# A helical minibinder against a BadM/Rrf2 family regulator

The binder covers a mostly helical surface on a bacterial BadM/Rrf2 family transcriptional regulator, where a patch of leucines and alanines is bordered by charged side chains. The 93-residue starting design lays its third helix across this surface. All structures and binding outcomes here are computational estimates, and none has been measured.

Target sequence: MRMTLHTDYALRMLIYVAARQNGVCTVNDVAKAYGLSRNHLLKVAQTLRDLGLVETTRGRAGGIRLAKPPAEIAIGALVRATEEDFSLAECMQANGRACAISPACRLKGMLHEALAAFLTVLDKYTLADIIQNKAVLGSLLRIDAQAA

Starting binder: GKELERFEKAVERMIELYRELEKKYGDKLELSEEDEERIRRELEEVRRRNGKKAARILRYYRALAQEGGAEAIIRKLKELRERVRRKRRREEQ

Co-folded model of the target and the binder:
Amino acid sequence: MRMTLHTDYALRMLIYVAARQNGVCTVNDVAKAYGLSRNHLLKVAQTLRDLGLVETTRGRAGGIRLAKPPAEIAIGALVRATEEDFSLAECMQANGRACAISPACRLKGMLHEALAAFLTVLDKYTLADIIQNKAVLGSLLRIDAQAA
Amino acid sequence: GKELERFEKAVERMIELYRELEKKYGDKLELSEEDEERIRRELEEVRRRNGKKAARILRYYRALAQEGGAEAIIRKLKELRERVRRKRRREEQ
Repeated sequence: MRMTLHTDYALRMLIYVAARQNGVCTVNDVAKAYGLSRNHLLKVAQTLRDLGLVETTRGRAGGIRLAKPPAEIAIGALVRATEEDFSLAECMQANGRACAISPACRLKGMLHEALAAFLTVLDKYTLADIIQNKAVLGSLLRIDAQAA
Repeated sequence: GKELERFEKAVERMIELYRELEKKYGDKLELSEEDEERIRRELEEVRRRNGKKAARILRYYRALAQEGGAEAIIRKLKELRERVRRKRRREEQ
């Protein structure tokens, strides 16, 4: 089981924006801090905007900022939304083929339980829980140096 | 436009589905396997009819009420409906 890069980068972008002291940054700032593709992050920013988690503004002073307080950004809900076919086996996928033993398959039920447990753990956390060490995160991401 | 109108109708159908399920099972939604499959089919239909983006947004709002019952889910879906209505109004200006 593996989160997609899209989900990974969405979480990283939220962390960066939340760690920004004035709360506003550009996609380019995020790309530079993590050494990631700007074009990839533009698609990620659009997803976060679609979910109402960030807002964007135009112009020279424009950028992205959180649309909600970090405590209102549920990690499990984000992962559930961005991992559209987040399954452990082919028969669990939305377009997956039926397995010959499906009518009596105990393994499928066990795998559903395991996936539910994984997501339930993430449901306990918000972005606020991730950024409790905001000052340390800002230093590691060199946010203060970028703002200078 | 027409995309936002179709999405609003999809959200309304989901609200009606959860109201029906609440009537049948109560707030805790101890669903049969058949009715759980019904929800999955409806979400897949949103993806097919309204696109991947719309389905993702709807899944997100439903997921925000993951630990709640039917009332919590319906409340979140109504919040989504209002967001879509506001966006439609802005596009008309």

On the target, L51, L53, A77, L78 and A81 form the nonpolar patch, with D50, R80, E84 and D123 around its rim. Each trial makes one or two swaps in the template, meaning the best design so far.

## The rim around target E84

Trial 1 makes the swap K52R, and the ranking is essentially unchanged. Binder K52 lies against target E84 and forms a salt bridge with it, and arginine does the same, so the two cations look interchangeable here. Binder R56 loses touch with target L51 at no evident cost. The starting design remains the template.

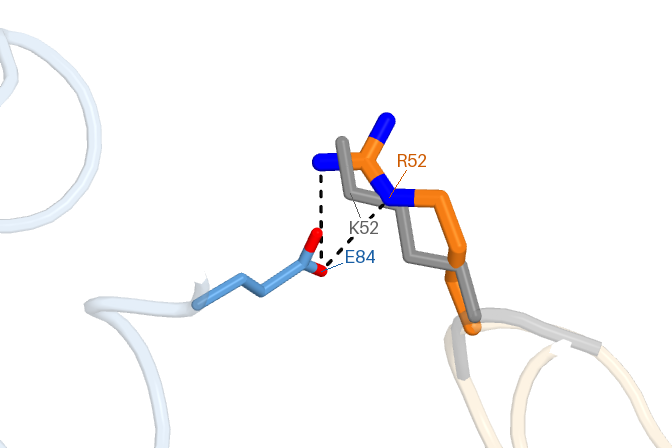
Binder swap K52R beside target E84, with the old side chain in gray, the new one in orange and the target in blue. Throughout, dashed lines are the polar contacts of just the one model drawn; some don't hold up in repeat predictions, and the text doesn't count them.

Trial 2 pairs K52I with R59K, and the design ranks better. Isoleucine gives up the salt bridge to target E84, but R47, on binder helix 2, forms one instead. At binder position 59, arginine rests against target E84 and hydrogen-bonds to the backbone of R80, whereas lysine rests against A81 and bonds to the backbone of E83. Binder R56 also loses its packing against target T47, L51 and A81. The rearranged rim may suit the target's acidic loop better, though neither swap can be credited alone. Both enter the template.

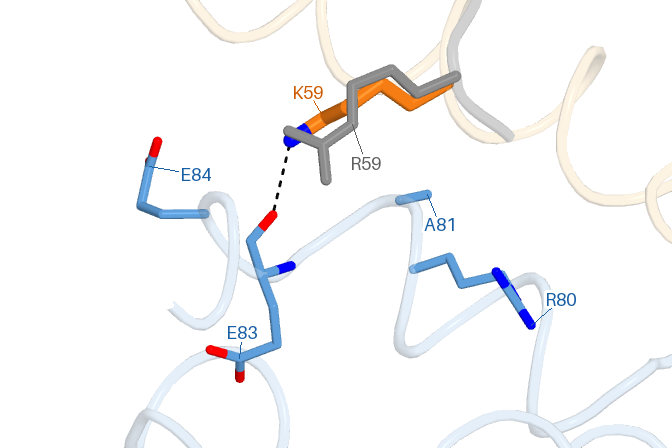
Binder swap R59K with target R80, A81, E83 and E84.

## The nonpolar patch and its surroundings

With Y60K, trial 3 ranks far worse. Binder Y60 spreads over target L51, L53, A77, L78 and A81, and with lysine there the model cannot place the binder reliably. Probably the slim chain covers little of what the ring covers, while its charge is costly to bury among leucines.

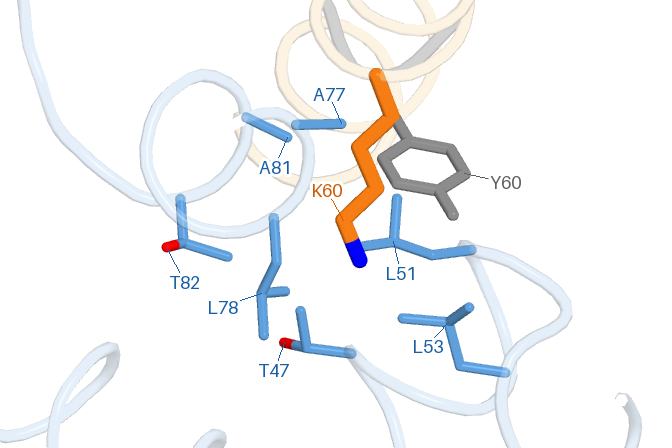
Binder swap Y60K, laid onto the template's pose, with target L51, L53, A77, L78 and A81 among the residues drawn.

Trial 4, R47M, is much less likely to bind, by the model. Methionine is long and flexible but cannot replace the salt bridge from binder R47 to target E84, and no dependable docking emerges. With binder K52 already gone, this arginine may be what holds the acidic loop.

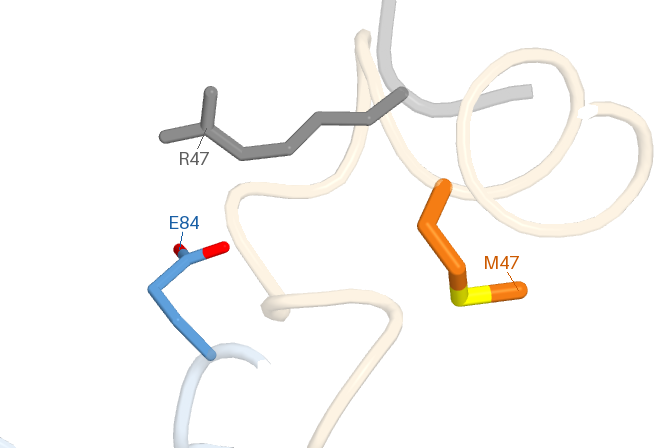
Binder swap R47M, superposed on the template's pose, beside target E84.

A63Q, in trial 5, also ranks far lower. The methyl group of binder A63 fits against target A77 and R80, while the glutamine variant has no well-defined placement. I suspect the helices come too close here to admit a longer side chain.

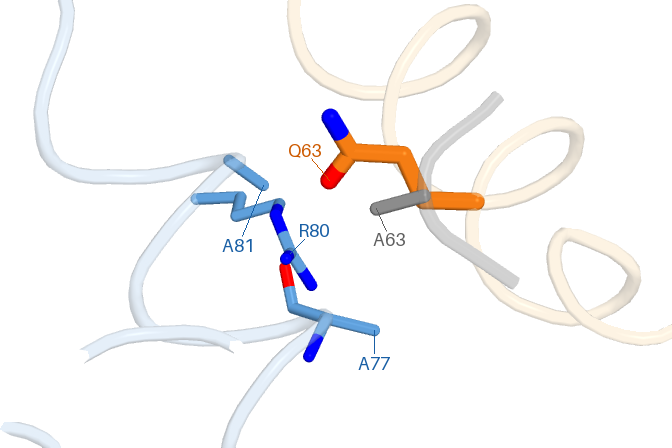
Binder swap A63Q with target A77, R80 and A81.

Trial 6 combines I15L and E16K and ranks about level with the template. Both positions are on binder helix 1, and neither keeps up a contact with the target before or after. That is presumably why even a charge reversal makes little difference. The swaps are not kept.

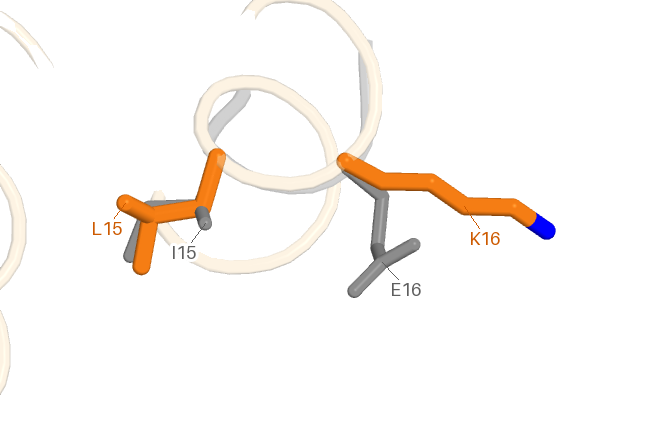
Binder swaps I15L and E16K, with no target residue near enough to draw.

In trial 7, Y60M ranks far worse. The tyrosine's contacts across the target's patch give way to an uncertain binding arrangement. Since methionine is nonpolar, buried charge cannot be the only way to upset this position. The breadth and rigidity of the ring probably matter too.

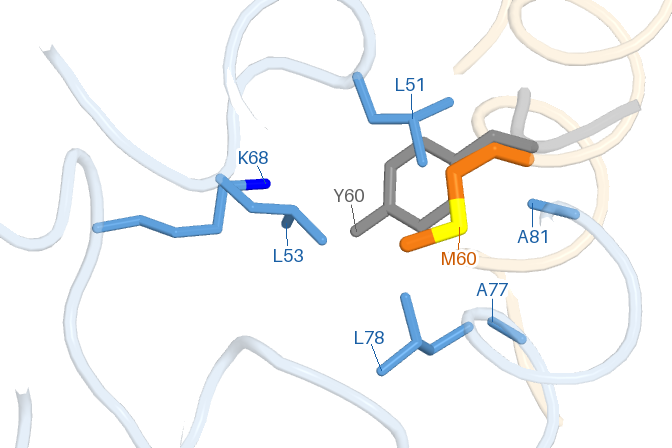
Binder swap Y60M with target L51, L53, K68, A77, L78 and A81.

## Along binder helices 2 and 3

Trial 8 brings R47Y together with K59I, and the design ranks lower. Binder position 47 trades its salt bridge with target E84 for contact with F86. Binder I59 touches target R80, A81, E84 and F86, but cannot make lysine's hydrogen bond to the E83 backbone. The binder shifts, bringing its A55 against target F86 and breaking the bridge between its K53 and target D50. The added nonpolar contact apparently does not repay the lost polar bonds, although the two swaps cannot be separated.

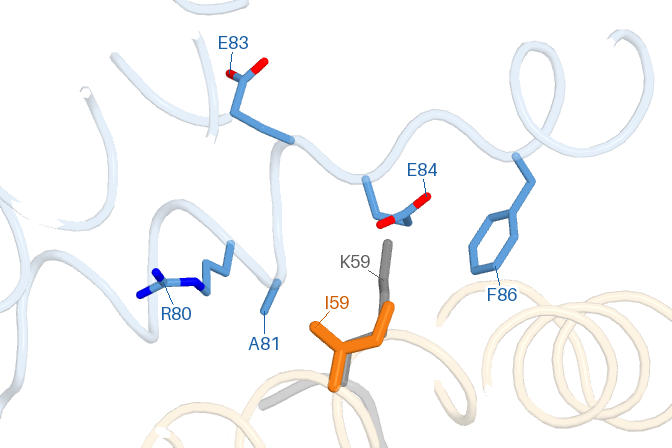
Binder swap K59I with target R80, A81, E83, E84 and F86.

R56T and Q66Y make trial 9 less likely to bind, by the model. Binder R56 hydrogen-bonds to target T47, while the shorter threonine sits against A81. Binder Y66 leans on target R80, which glutamine only grazes, and binder I57 gains contact with target L51. The lost hydrogen bond is a plausible cause, but the tyrosine could share the blame.

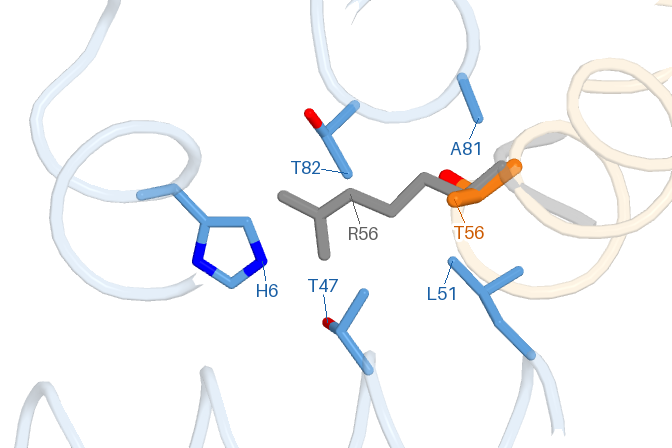
Binder swap R56T with target H6, T47, L51, A81 and T82.

Trial 10, E33Q, leaves the ranking about where it is. E33, on binder helix 2, has no lasting contact with the target, and glutamine merely brushes target K108, G109 and H112. So light a touch seems to add little, and the template stands.

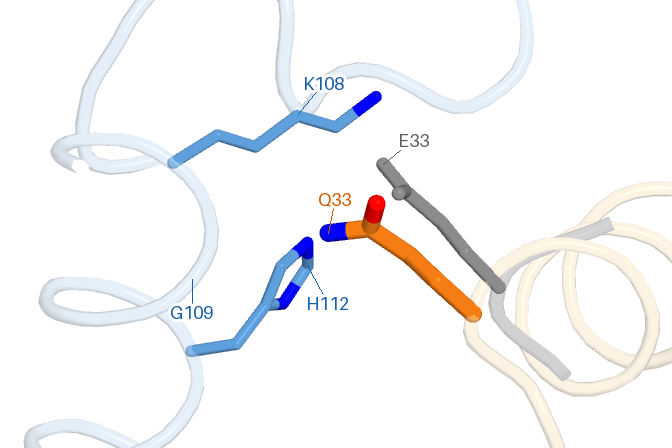
Binder swap E33Q with target K108, G109 and H112.

Trial 11 joins R62T to A63S and ranks worse. Binder position 62 has no consistent target partner in either form. Serine keeps alanine's contacts with target A77 and R80, and binder K59 even gains contact with R80 and a hydrogen bond to its backbone. The contacts therefore do not explain the drop. A hydroxyl in a snug site could be costly, as could threonine's poorer fit to a helix.

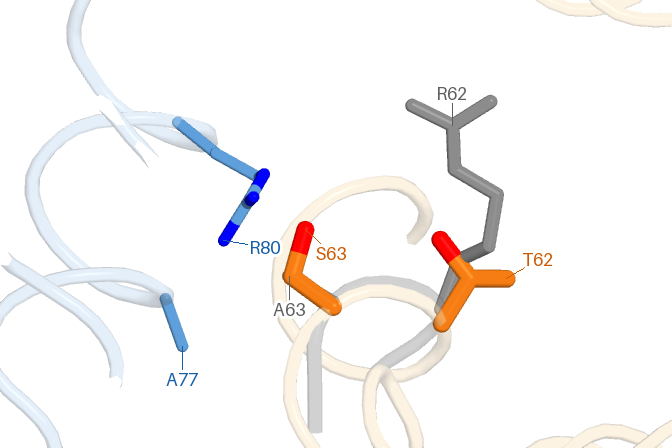
Binder swaps R62T and A63S with target A77 and R80.

In trial 12, Y60E with A63V ranks far lower. The template's Y60 covers the target's patch and its A63 meets target A77 and R80, but the variant cannot be positioned with any certainty. A carboxylate is poorly suited to a leucine surface, and branched valine may crowd the neighboring site. Either could be enough.

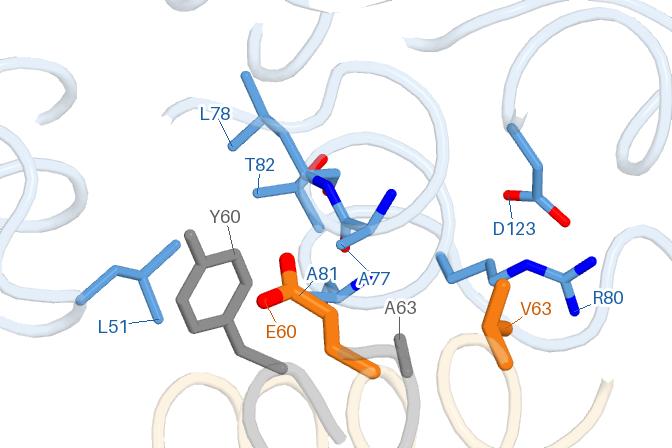
Binder swaps Y60E and A63V, laid onto the template's pose, with target residues including L51, A77, L78, R80 and A81.

R47H leaves trial 13 far less likely to bind, by the model. Histidine is shorter than arginine and mostly uncharged at neutral pH, making it a poor substitute in the salt bridge to target E84, and the predicted docking is again unreliable. Together with the methionine result, this suggests that binder position 47 needs a positive charge with reach.

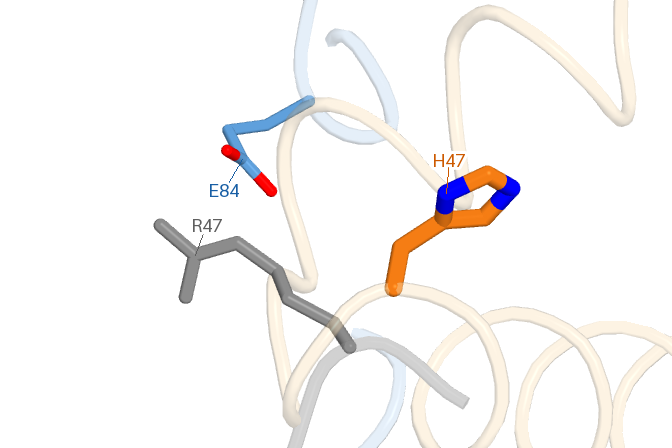
Binder swap R47H, overlaid on the template's pose, beside target E84.

## The end of binder helix 3, near target D123 and A77

Trial 14 introduces E67Q, which ranks higher. Binder E67 lies just within reach of target D123, putting two negative charges close together. Glutamine is nearly the same size but neutral, and its amide hydrogen-bonds to D123, so a likely repulsion becomes an attraction. Binder R40 also comes to rest against target H112. The swap joins K52I and R59K in the template.

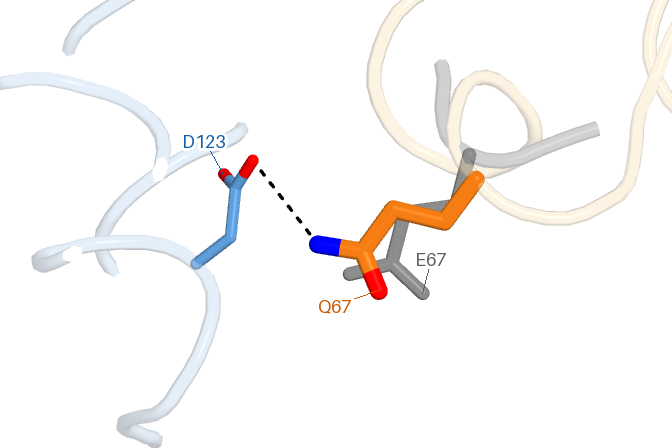
Binder swap E67Q beside target D123.

Trial 15, A63M, ranks far worse. Methionine touches target A77 and R80 just as alanine does, but contacts change elsewhere. Binder R40 leaves target H112, binder R56 exchanges packing against target H6 for T47 and A81, and binder K59 bonds to the target's R80 backbone. Binder E44 also moves away from the like-charged target E84. These mixed changes do not clearly account for so large a fall, but as with glutamine, extra bulk may keep the helix from seating properly.

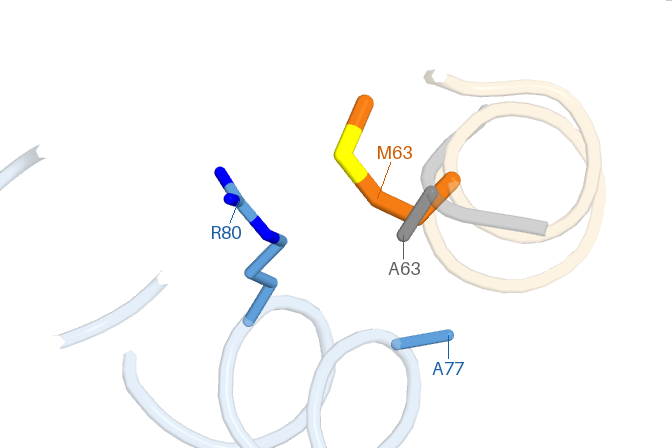
Binder swap A63M with target A77 and R80.

## The rim around target T47 and D50

With R56V, trial 16 ranks lower. In the current template, binder R56 lies along target H6 and hydrogen-bonds to both H6 and T47. Valine instead makes nonpolar contact with target L51 and A81. Elsewhere, binder K59 bonds to the backbone of target A81 and binder Q66 settles against target R80, while binder R47 loses its packing against target E84. This single swap supports what trial 9 suggests: position 56 seems to benefit from a long hydrogen-bond donor.

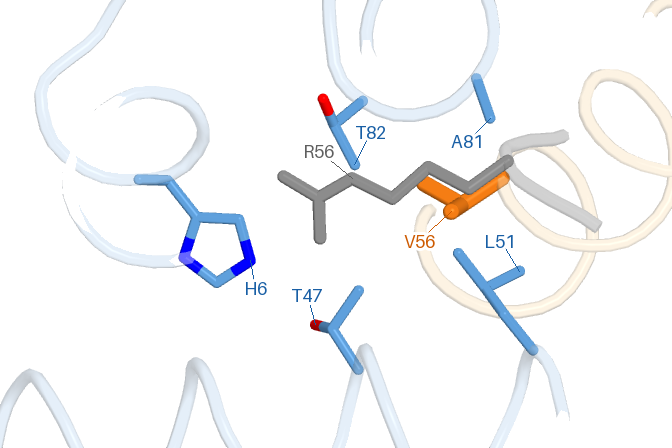
Binder swap R56V with target H6, T47, L51, A81 and T82.

Trial 17 makes the swap K53R, and the design is more likely to bind, by the model. Binder K53 lies against target D50 and forms a salt bridge with it. Arginine keeps the bridge but rests on target Q46, about a helical turn away. Its longer, flat-ended side chain may span that stretch better. Binder R47 sits less closely against target E84, though their salt bridge survives. The swap is kept.

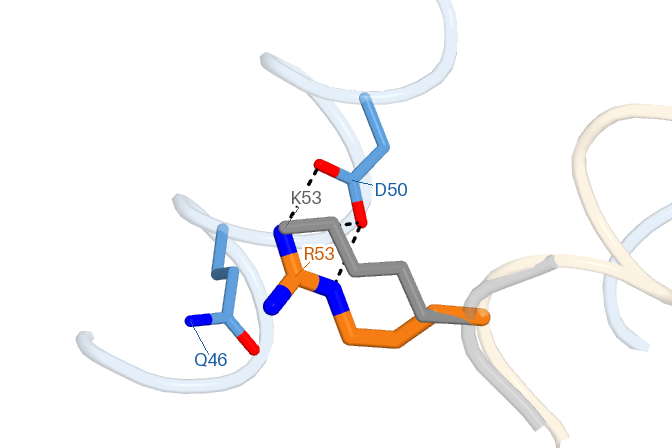
Binder swap K53R with target Q46 and D50.

## The whole interface

The best design is the one from trial 17, carrying K52I, K53R, R59K and E67Q. It ranks far better than the start, and its interface is predicted with confidence.

Final binder: GKELERFEKAVERMIELYRELEKKYGDKLELSEEDEERIRRELEEVRRRNGIRAARILKYYRALAQQGGAEAIIRKLKELRERVRRKRRREEQ

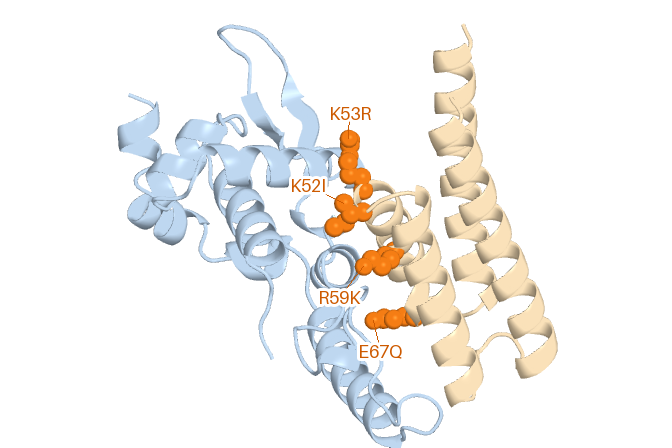
The final complex, with the target in pale blue, the binder in pale orange and the side chains that differ from the start as orange spheres.

At the center, the predictions favor a broad aromatic ring at binder position 60, covering the target's leucine and alanine patch, and a small side chain at 63, against target A77 and R80. Every variant that replaces this tyrosine or alanine ranks lower, although no other aromatic is tried at 60.

Around the rim, they favor long polar side chains matched to their partners. Binder R47 pairs with target E84, binder R53 with target D50, and binder R56 with target H6 and T47. A neutral amide at binder position 67 suits target D123. Binder K59 reaches the backbone of target E83, but its benefit is seen only alongside K52I. The modelled interface also includes binder E37 and R40 at target K108 and H112, binder I57 and R83 at target D50, and binder L64 at target A77, none of them tested by a swap.

The predictions argue against charged or flexible replacements for the ring at 60, bulk at 63, an acid facing target D123, and giving up the arginines at 47 and 56, even in return for new nonpolar contact.